# Minibinder edits against Cse2/CasB

A tryptophan in a long loop marks this site on the target, the type I-E CRISPR-associated protein Cse2/CasB from Nocardia wallacei. All structures and effects described here come from computation, not from experiment.

Target sequence (possibly a single domain): MTTSTRETTTVERKYRLGDLGRFLDPRLTQLQDNLLRGVPAARADLARLRRGVGKPVGDVPEIWNLTVGDMPDHVRWSRGESYPAVWDDATRTEQAAHAAMTLFAVHQQSMTVRAHKPGTTFGTAVAQLKIRKTANTEAVTRRFTALATAETVEEFLTHARGLITQLRGEGLGFDYARFADDVVALLTPGRQVTVRLAWGRDFHRTTTESTPKTTTKD

Starting binder, 93 residues: GREKLNPQEMEIMKQGYKTYQAYKVYKLWKKMKGPNAPETKEAEKAFKKEKKKLIKLLKNASPKIRKKLLRIAKKPDAKSLFLFIKIVEKVMS

Computed backbone of the complex, before any changes:
């Protein structure tokens, strides 16, 4: 437990971030804050990031420094990859950072509210989407199930992108720092089941649904 | 099932990876905007910096380690290792 002074405006997380989530959280927050303030450089960065969606790490040099270029070694290698197989593919944390930052850019575009919401997990956000009166609950549930049972990270990210488009339409956001940590776990042998169970619990949480009073979003 | 690397060998391979990634970024910028664009020059500087670090690690390593890593790099049919092989061979010459 830290005893130091904390950040200025925060929602306390009921979970810890991993190394990647801690690396990305301030970057996501700063980019989002600048974008909502109308900073032109942030808008340009968002546009660049969107061009990276679905592309391999490193194929879009314009976003290298926005995603993985400044990543410290302890983050870059936090999941144990160490030699030749990694060179053909980016490290797990690099792949997750690329996915999280590019999907965040798709999500935040044209939104006047925060797409990156510390403390709200991806499964929780999709559960909120599921109960919206404009939503097809069966279709949302099928896509979330397909995402949660995806065999590859590419399949997972395809379904995530579809759900993110719907979340954007409803003004709903989620914790992209935690999402990045979850993608790392998906890529890590032996960690996938734990992540999928956590998503399922968040998506099906009944105690969170007992009070449907929500504030109207602009 | 892969050959194990000690911490020094691991450090060299990780630096090789970083050098290769910096090389890729430099080559993509050069293709996109030519050799004289500010982005290309910055990427080239970053690549040369990583390459220098790799060469230093290889020079501080024993010839036995260099030969081991070269052998390992040549076994896989992975195009990403061509730059590492060239750098190791140059240090060994």
């Amino acid at each position: 437990m830290t005893t130091s002074t904390r950040e200025t405006t925060t929602v306390e997380r009921k979970y810890r971030l991993g190394d990647l989530g801690r690396f990305l959280d301030p970057r996501l927050t700063q980019l989002q804050d600048n974008l909502l303030r109308g900073v032109p450089a942030a808008r340009a960065d968002l546009a660049r990031l969107r061009r990276g969606v679905g592309k391999p790490v490193g194929d879009v040099p314009e976003i290298w420094n926005l995603t993985v270029g400044d990543m410290p070694d302890h983050v870059r290698w936090s999941r144990g990859e160490s030699y030749p197989a990694v060179w053909d593919d980016a490290t797990r944390t690099e792949q997750a950072a690329h996915a999280a930052m590019t999907l965040f850019a798709v999500h935040q575009q044209s939104m006047t509210v925060r797409a990156h919401k510390p403390g709200t997990t991806f499964g929780t956000a999709v559960a909120q989407l599921k109960i919206r009166k404009t939503a097809n609950t069966e279709a949302v549930t099928r896509r979330f199930t397909a995402l949660a049972t995806a065999e590859t990270v590419e399949e997972f990210l395809t379904h995530a992108r579809g759900l993110i488009t719907q979340l954007r339409g409803e003004g709903l956001g989620f914790d992209y720092a935690r999402f990045a940590d979850d993608v790392v776990a998906l890529l890590t042998p032996g960690r996938q089941v734990t992540v999928r169970l956590a998503w399922g619990r968040d998506f099906h949480r009944t105690t969170t649904e007992s009070t449907p009073k929500t504030t109207t979003k602009d | 099932g892969r050959e194990k690397l000690n911490p020094q060998e691991m450090e060299i391979m990780k630096q090789g990876y970083k050098t290769y990634q910096a090389y890729k970024v430099y080559k993509l910028w050069k293709k996109m905007k030519g050799p004289n664009a500010p982005e290309t020059k910055e990427a080239e500087k970053a690549f040369k910096k990583e390459k220098k670090k790799l060469i230093k690690l290889l020079k501080n390593a024993s010839p036995k380690i260099r030969k081991k890593l070269l052998r390992i790099a040549k076994k896989p049919d992975a195009k990403s290792l061509f730059l590492f092989i060239k750098i190791v061979e140059k240090v060994m010459s």

That tryptophan is the target's Trp87. The binder's first helix runs past it and the target's Tyr83, Trp77, Trp64 and Pro61, while a binder loop ahead of the fourth helix also meets it. Each variant edits the template, the best binder so far, and is compared with it.

## Lys14Glu, Leu81Met and Phe84Glu

Lys14Glu, Leu81Met and Phe84Glu together are predicted to impair binding severely. In the template, binder Lys14 rests on target Trp77, while loop residue Leu81 and fourth-helix Phe84 cover target Trp87. The variant cannot be placed reliably. Carboxylates may suit these aromatic surfaces poorly, though no edit is isolated.

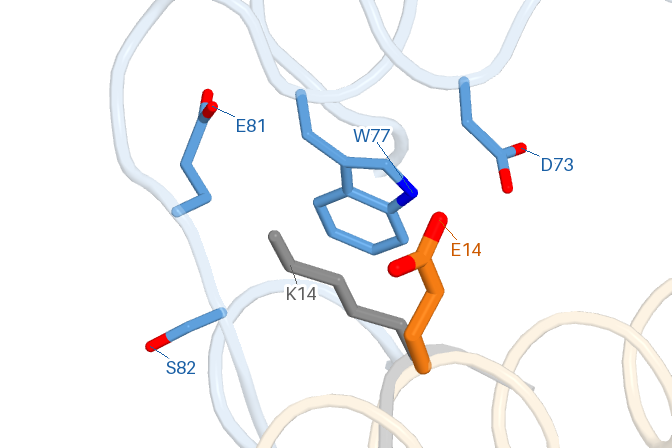
Lys14Glu overlaid on the template's pose near target Asp73 and Trp77, with the old side chain gray, the new one orange and target residues blue. Only one of the repeated predictions is pictured each time, with dashes for its possible hydrogen bonds; a bond that most other predictions lack is treated as absent in the text.

## Leu5Met and Leu28Ile

Pairing Leu5Met with Leu28Ile is predicted to impair binding. Binder position 5, in the opening loop, still touches target Tyr83, and position 28, in the first helix, still touches target Asp59 and Pro61. The unchanged contacts do not explain the loss.

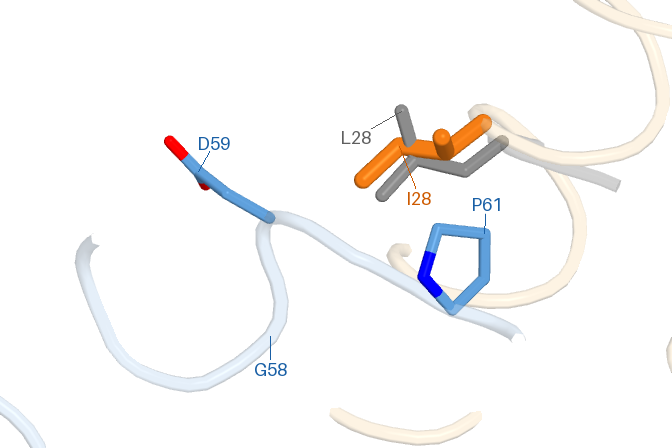
Leu28Ile beside target Gly58, Asp59 and Pro61.

## Tyr17Trp, Tyr20Ala and Leu28Phe

With Tyr17Trp, Tyr20Ala and Leu28Phe, all in the first helix, binding is predicted to be greatly impaired. No dependable pose emerges. Binder Tyr17 normally lies against target Trp77, Trp87 and Thr91 and hydrogen-bonds to target Glu94, an arrangement a bulkier indole may not reproduce. The other edits remove a ring that grazes target Trp87 and add one by target Pro61.

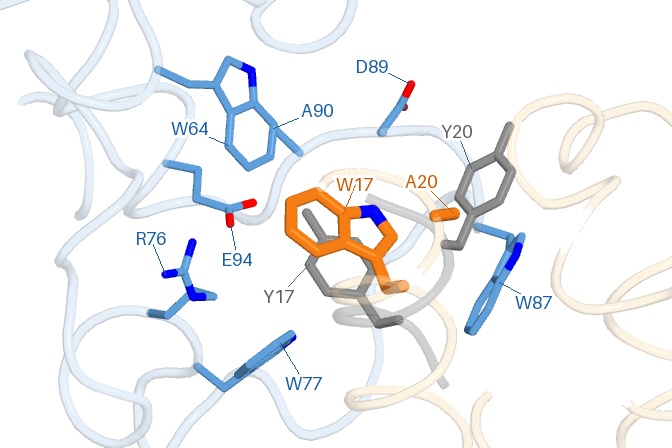
Tyr17Trp and Tyr20Ala with target Trp77, Trp87 and Glu94.

## Met10Phe and Tyr17Leu

Met10Phe with Tyr17Leu is predicted to impair binding sharply. The model finds no convincing placement. Phenylalanine replaces a flexible first-helix side chain at target Ser82, and leucine lacks both the tyrosine's ring and its hydroxyl for target Glu94. Either edit could contribute.

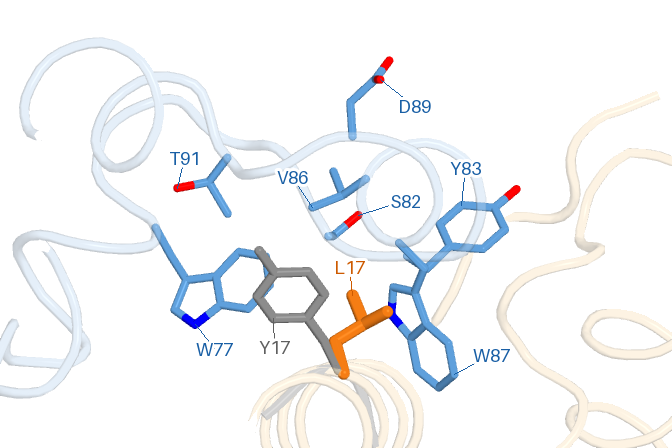
Tyr17Leu overlaid on the template's pose near target Trp77 and Trp87.

## Lys14Phe and Gln21Met

Lys14Phe and Gln21Met are predicted to impair binding. These first-helix positions keep their respective partners, target Trp77 and Trp64, and binder Lys24 gains a salt bridge to target Asp59. The contacts leave the decline unexplained, but greasier side chains at these tryptophans bring no evident advantage.

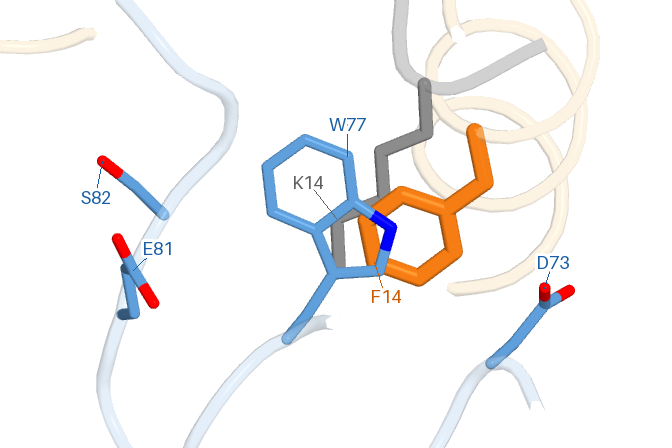
Lys14Phe beside target Asp73 and Trp77.

## Leu28Trp

Leu28Trp is predicted to improve binding. The leucine lies on target Asp59 and Pro61, whereas the tryptophan covers Pro61 and Glu62. A broad aromatic face plausibly suits the proline ring. Binder Val25 also reaches that proline as binder Trp29 and Met32 leave it, and binder Lys24 hydrogen-bonds to the backbone of target Gly58. This variant becomes the template.

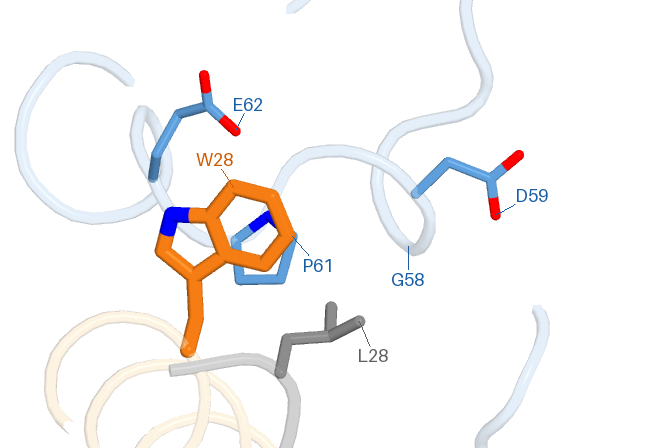
Leu28Trp with target Asp59, Pro61 and Glu62.

## Tyr17Gln, Lys24Tyr and Ser80Asp

A large impairment of binding is predicted for Tyr17Gln, Lys24Tyr and Ser80Asp. The variant has no trustworthy pose. It gives up the binder's ring among the target tryptophans and replaces the donors to the backbone of target Gly58 and Trp87. Aspartate, unlike the loop serine, normally cannot donate a hydrogen bond.

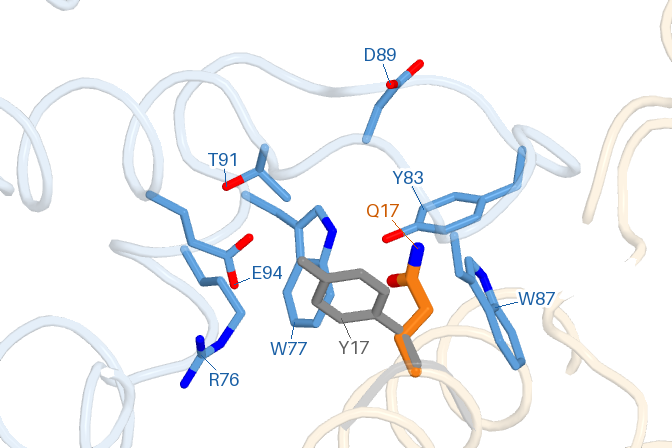
Tyr17Gln overlaid on the template's pose near target Trp77, Trp87 and Glu94.

## Met13Asp, Lys24His and Ile72Val

Met13Asp, Lys24His and Ile72Val are predicted to impair binding heavily. The placement becomes uncertain. Binder Met13, in the first helix, touches target Tyr83 and Trp87, where a short, charged side chain is probably a poor substitute. Histidine also shortens the binder's reach toward target Gly58, while third-helix Ile72 has no stable target contact in this template.

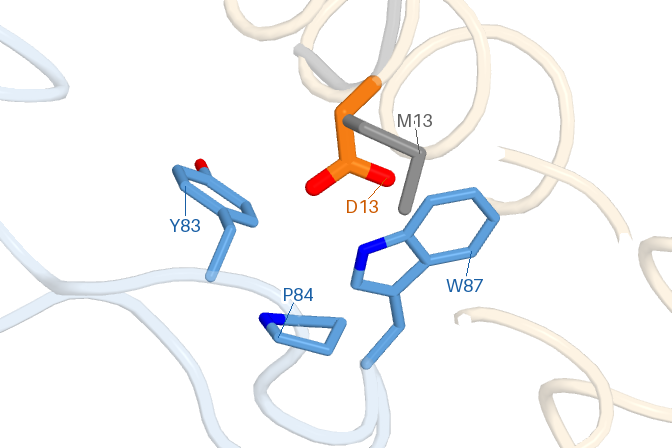
Met13Asp overlaid on the template's pose near target Tyr83, Pro84 and Trp87.

## Gln21Arg

On its own, Gln21Arg is predicted to impair binding severely. The binder's glutamine sits on target Trp64 and hydrogen-bonds to the backbone of target Trp87. Arginine could in principle do both, but no reliable pose shows what goes amiss.

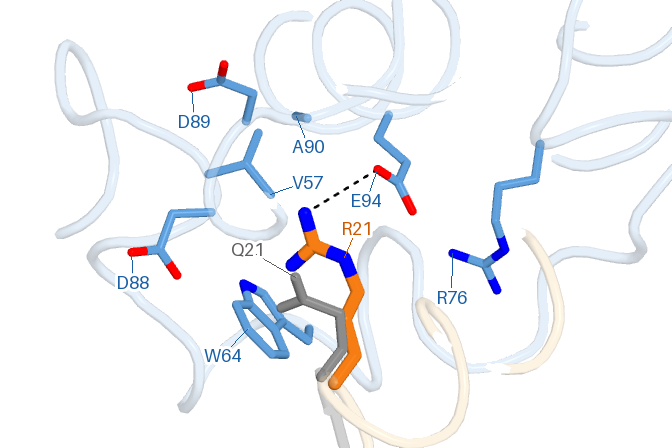
Gln21Arg with target Trp64, Arg76, Asp88 and Glu94.

## Met10Asp, Gln21Arg and Leu81Thr

Combining Met10Asp, Gln21Arg and Leu81Thr is predicted to improve binding. Binder position 10 trades packing on target Tyr83 for a hydrogen bond to target Ser82. The arginine keeps the glutamine's contacts and adds a bond to the backbone of target Asp88, while the smaller threonine stays on target Trp87.

Since Gln21Arg alone fares badly, its effect apparently depends on one or both companion edits. All three enter the template.

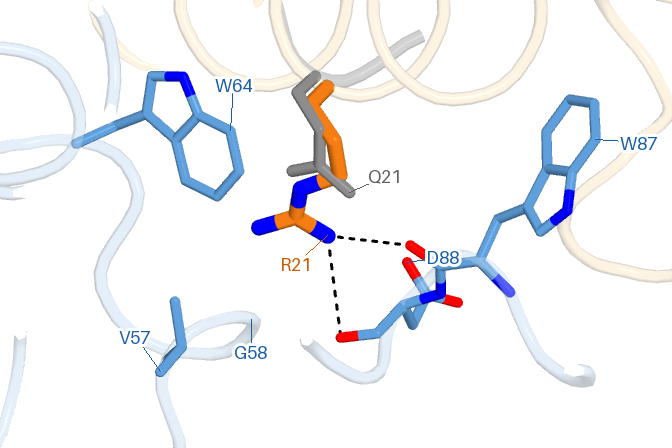
Gln21Arg with target Trp64, Trp87 and Asp88.

## Ala22Ile and Ala78Leu

Binding is predicted to improve with Ala22Ile and Ala78Leu. Neither alanine makes a lasting target contact. The first-helix isoleucine only brushes target Trp64, but the loop leucine settles on target Tyr83 and Ala85, plausibly covering unused nonpolar surface. Binder Arg21 also shifts its backbone hydrogen bonding to target Asp89. The credit cannot be divided, and both edits carry forward.

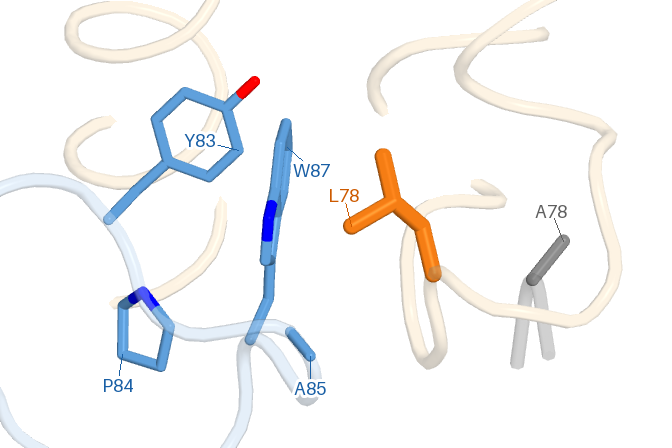
Ala78Leu near target Tyr83 and Ala85, with the previous binder overlaid on the new pose.

## Tyr20Leu

Tyr20Leu is predicted to impair binding greatly. In this template, binder Tyr20 lies against target Trp87 and Asp88 and hydrogen-bonds to the aspartate. Leucine keeps only the tryptophan contact, suggesting that the tyrosine's reach and hydroxyl matter. Farther away, the binder's second helix loses the Glu39 salt bridge to target Arg48 and the Glu42 hydrogen bond to target Asn65.

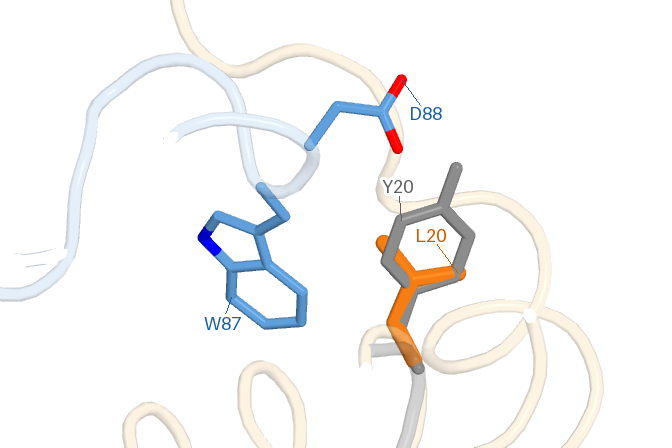
Tyr20Leu beside target Trp87 and Asp88.

## Arg2Lys and Tyr17Phe

For Arg2Lys with Tyr17Phe, the prediction is strongly impaired binding. Binder position 2 loses its faint contact with the target loop around Tyr83. Phenylalanine retains much of the tyrosine's packing, including target Trp77 and Trp87, but loses Tyr83 and the hydrogen bonds to Glu94 and the Asp89 backbone. The missing hydroxyl is the likelier cause, although it is not tested alone.

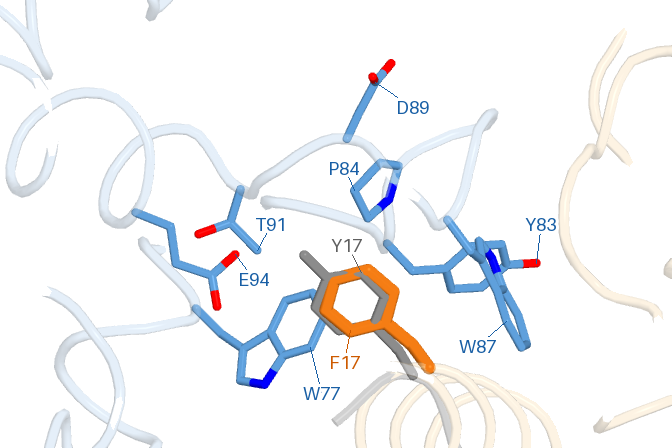
Tyr17Phe with target Trp77, Trp87, Asp89 and Glu94.

## Met13Arg, Trp29Met and Lys79Arg

Met13Arg, Trp29Met and Lys79Arg are predicted to impair binding markedly. No credible pose remains. The edits bring charge to target Tyr83 and Trp87, remove the binder's indole from target Arg48 and Glu62, and alter a loop residue that pairs backbone to backbone with target Ala85 and Trp87. As with Met13Asp, charge on the aromatic patch is one possible cause.

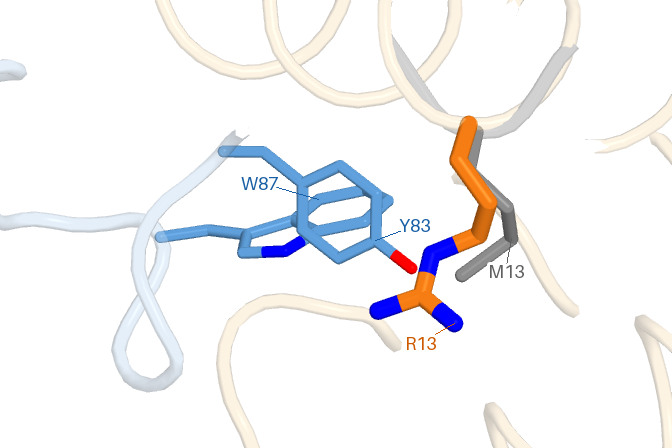
Met13Arg overlaid on the template's pose near target Tyr83 and Trp87.

## Tyr20Leu, Val25Ala and Leu78Thr

Together, Tyr20Leu, Val25Ala and Leu78Thr are predicted to impair binding severely. Binder position 20 again loses target Asp88, position 25 keeps target Trp64 but loses Pro61, and position 78 leaves target Tyr83 and Ala85. Tyr20Leu alone already causes a large drop, so the cost of the other edits is unclear.

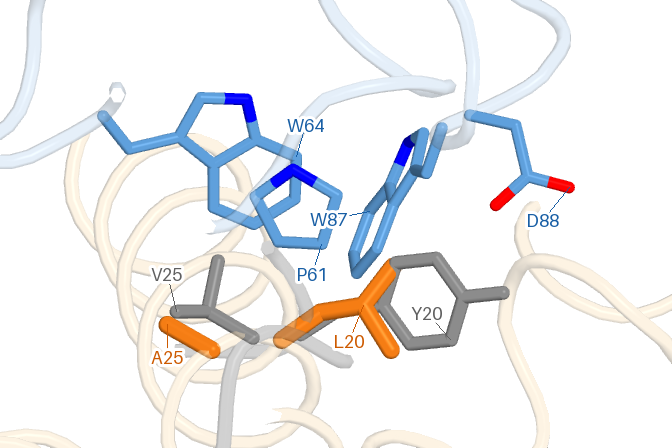
Tyr20Leu and Val25Ala with target Pro61, Trp64, Trp87 and Asp88.

## Lys18Glu

Lys18Glu is predicted to leave binding essentially unchanged. The binder's first-helix lysine forms a salt bridge with target Asp73 but sits near the positive target Arg76. Glutamate instead faces like charge at Asp73, still touches Arg76 and hydrogen-bonds to target Trp77. Gains and losses may cancel on this mixed-charge surface. The template keeps lysine.

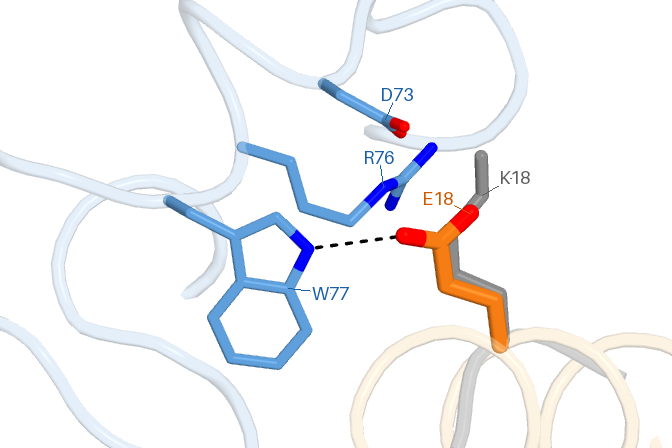
Lys18Glu among target Asp73, Arg76 and Trp77.

## The final design

The best design carries Met10Asp, Gln21Arg, Ala22Ile, Leu28Trp, Ala78Leu and Leu81Thr. It is predicted to bind far better than the starting binder, with a confidently modelled interface.

Final sequence: GREKLNPQEDEIMKQGYKTYRIYKVYKWWKKMKGPNAPETKEAEKAFKKEKKKLIKLLKNASPKIRKKLLRIAKKPDLKSTFLFIKIVEKVMS

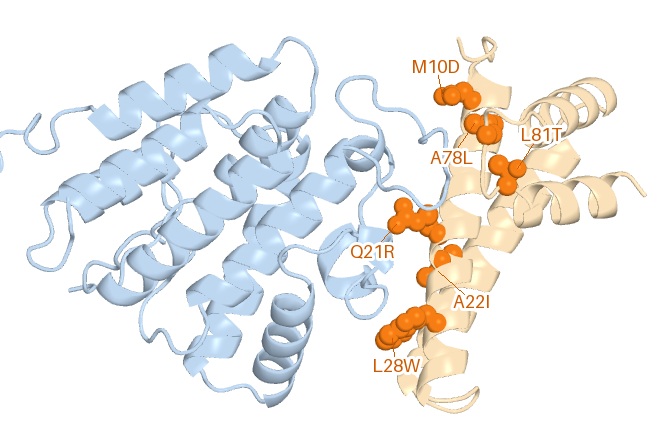
The final complex, with the target pale blue, the binder pale orange and side chains that differ from the start as orange spheres.

## What this target wants

The predictions favor a binder that surrounds target Trp87 with packing and hydrogen-bonds to the acidic residues nearby. Tyrosines at binder positions 17 and 20 do both, reaching target Glu94 and Asp88 respectively. Every variant that replaces either is predicted to bind far worse, although only position 20 is tested alone.

Around them, the models favor nonpolar side chains such as binder Met13 and Leu78 at target Tyr83, Phe84 at target Trp87, and Val25 at target Pro61 and Trp64. Binder Trp28, over target Pro61, is the only edit predicted to help by itself. Binder Arg21 lies on target Trp64 and forms a salt bridge with Glu94, but is favored only in the company of Asp10 and Thr81.

The predictions argue against losing either tyrosine hydroxyl and, more tentatively, against charge at binder positions 13 and 84. Binder position 18, between opposite target charges, tolerates either lysine or glutamate.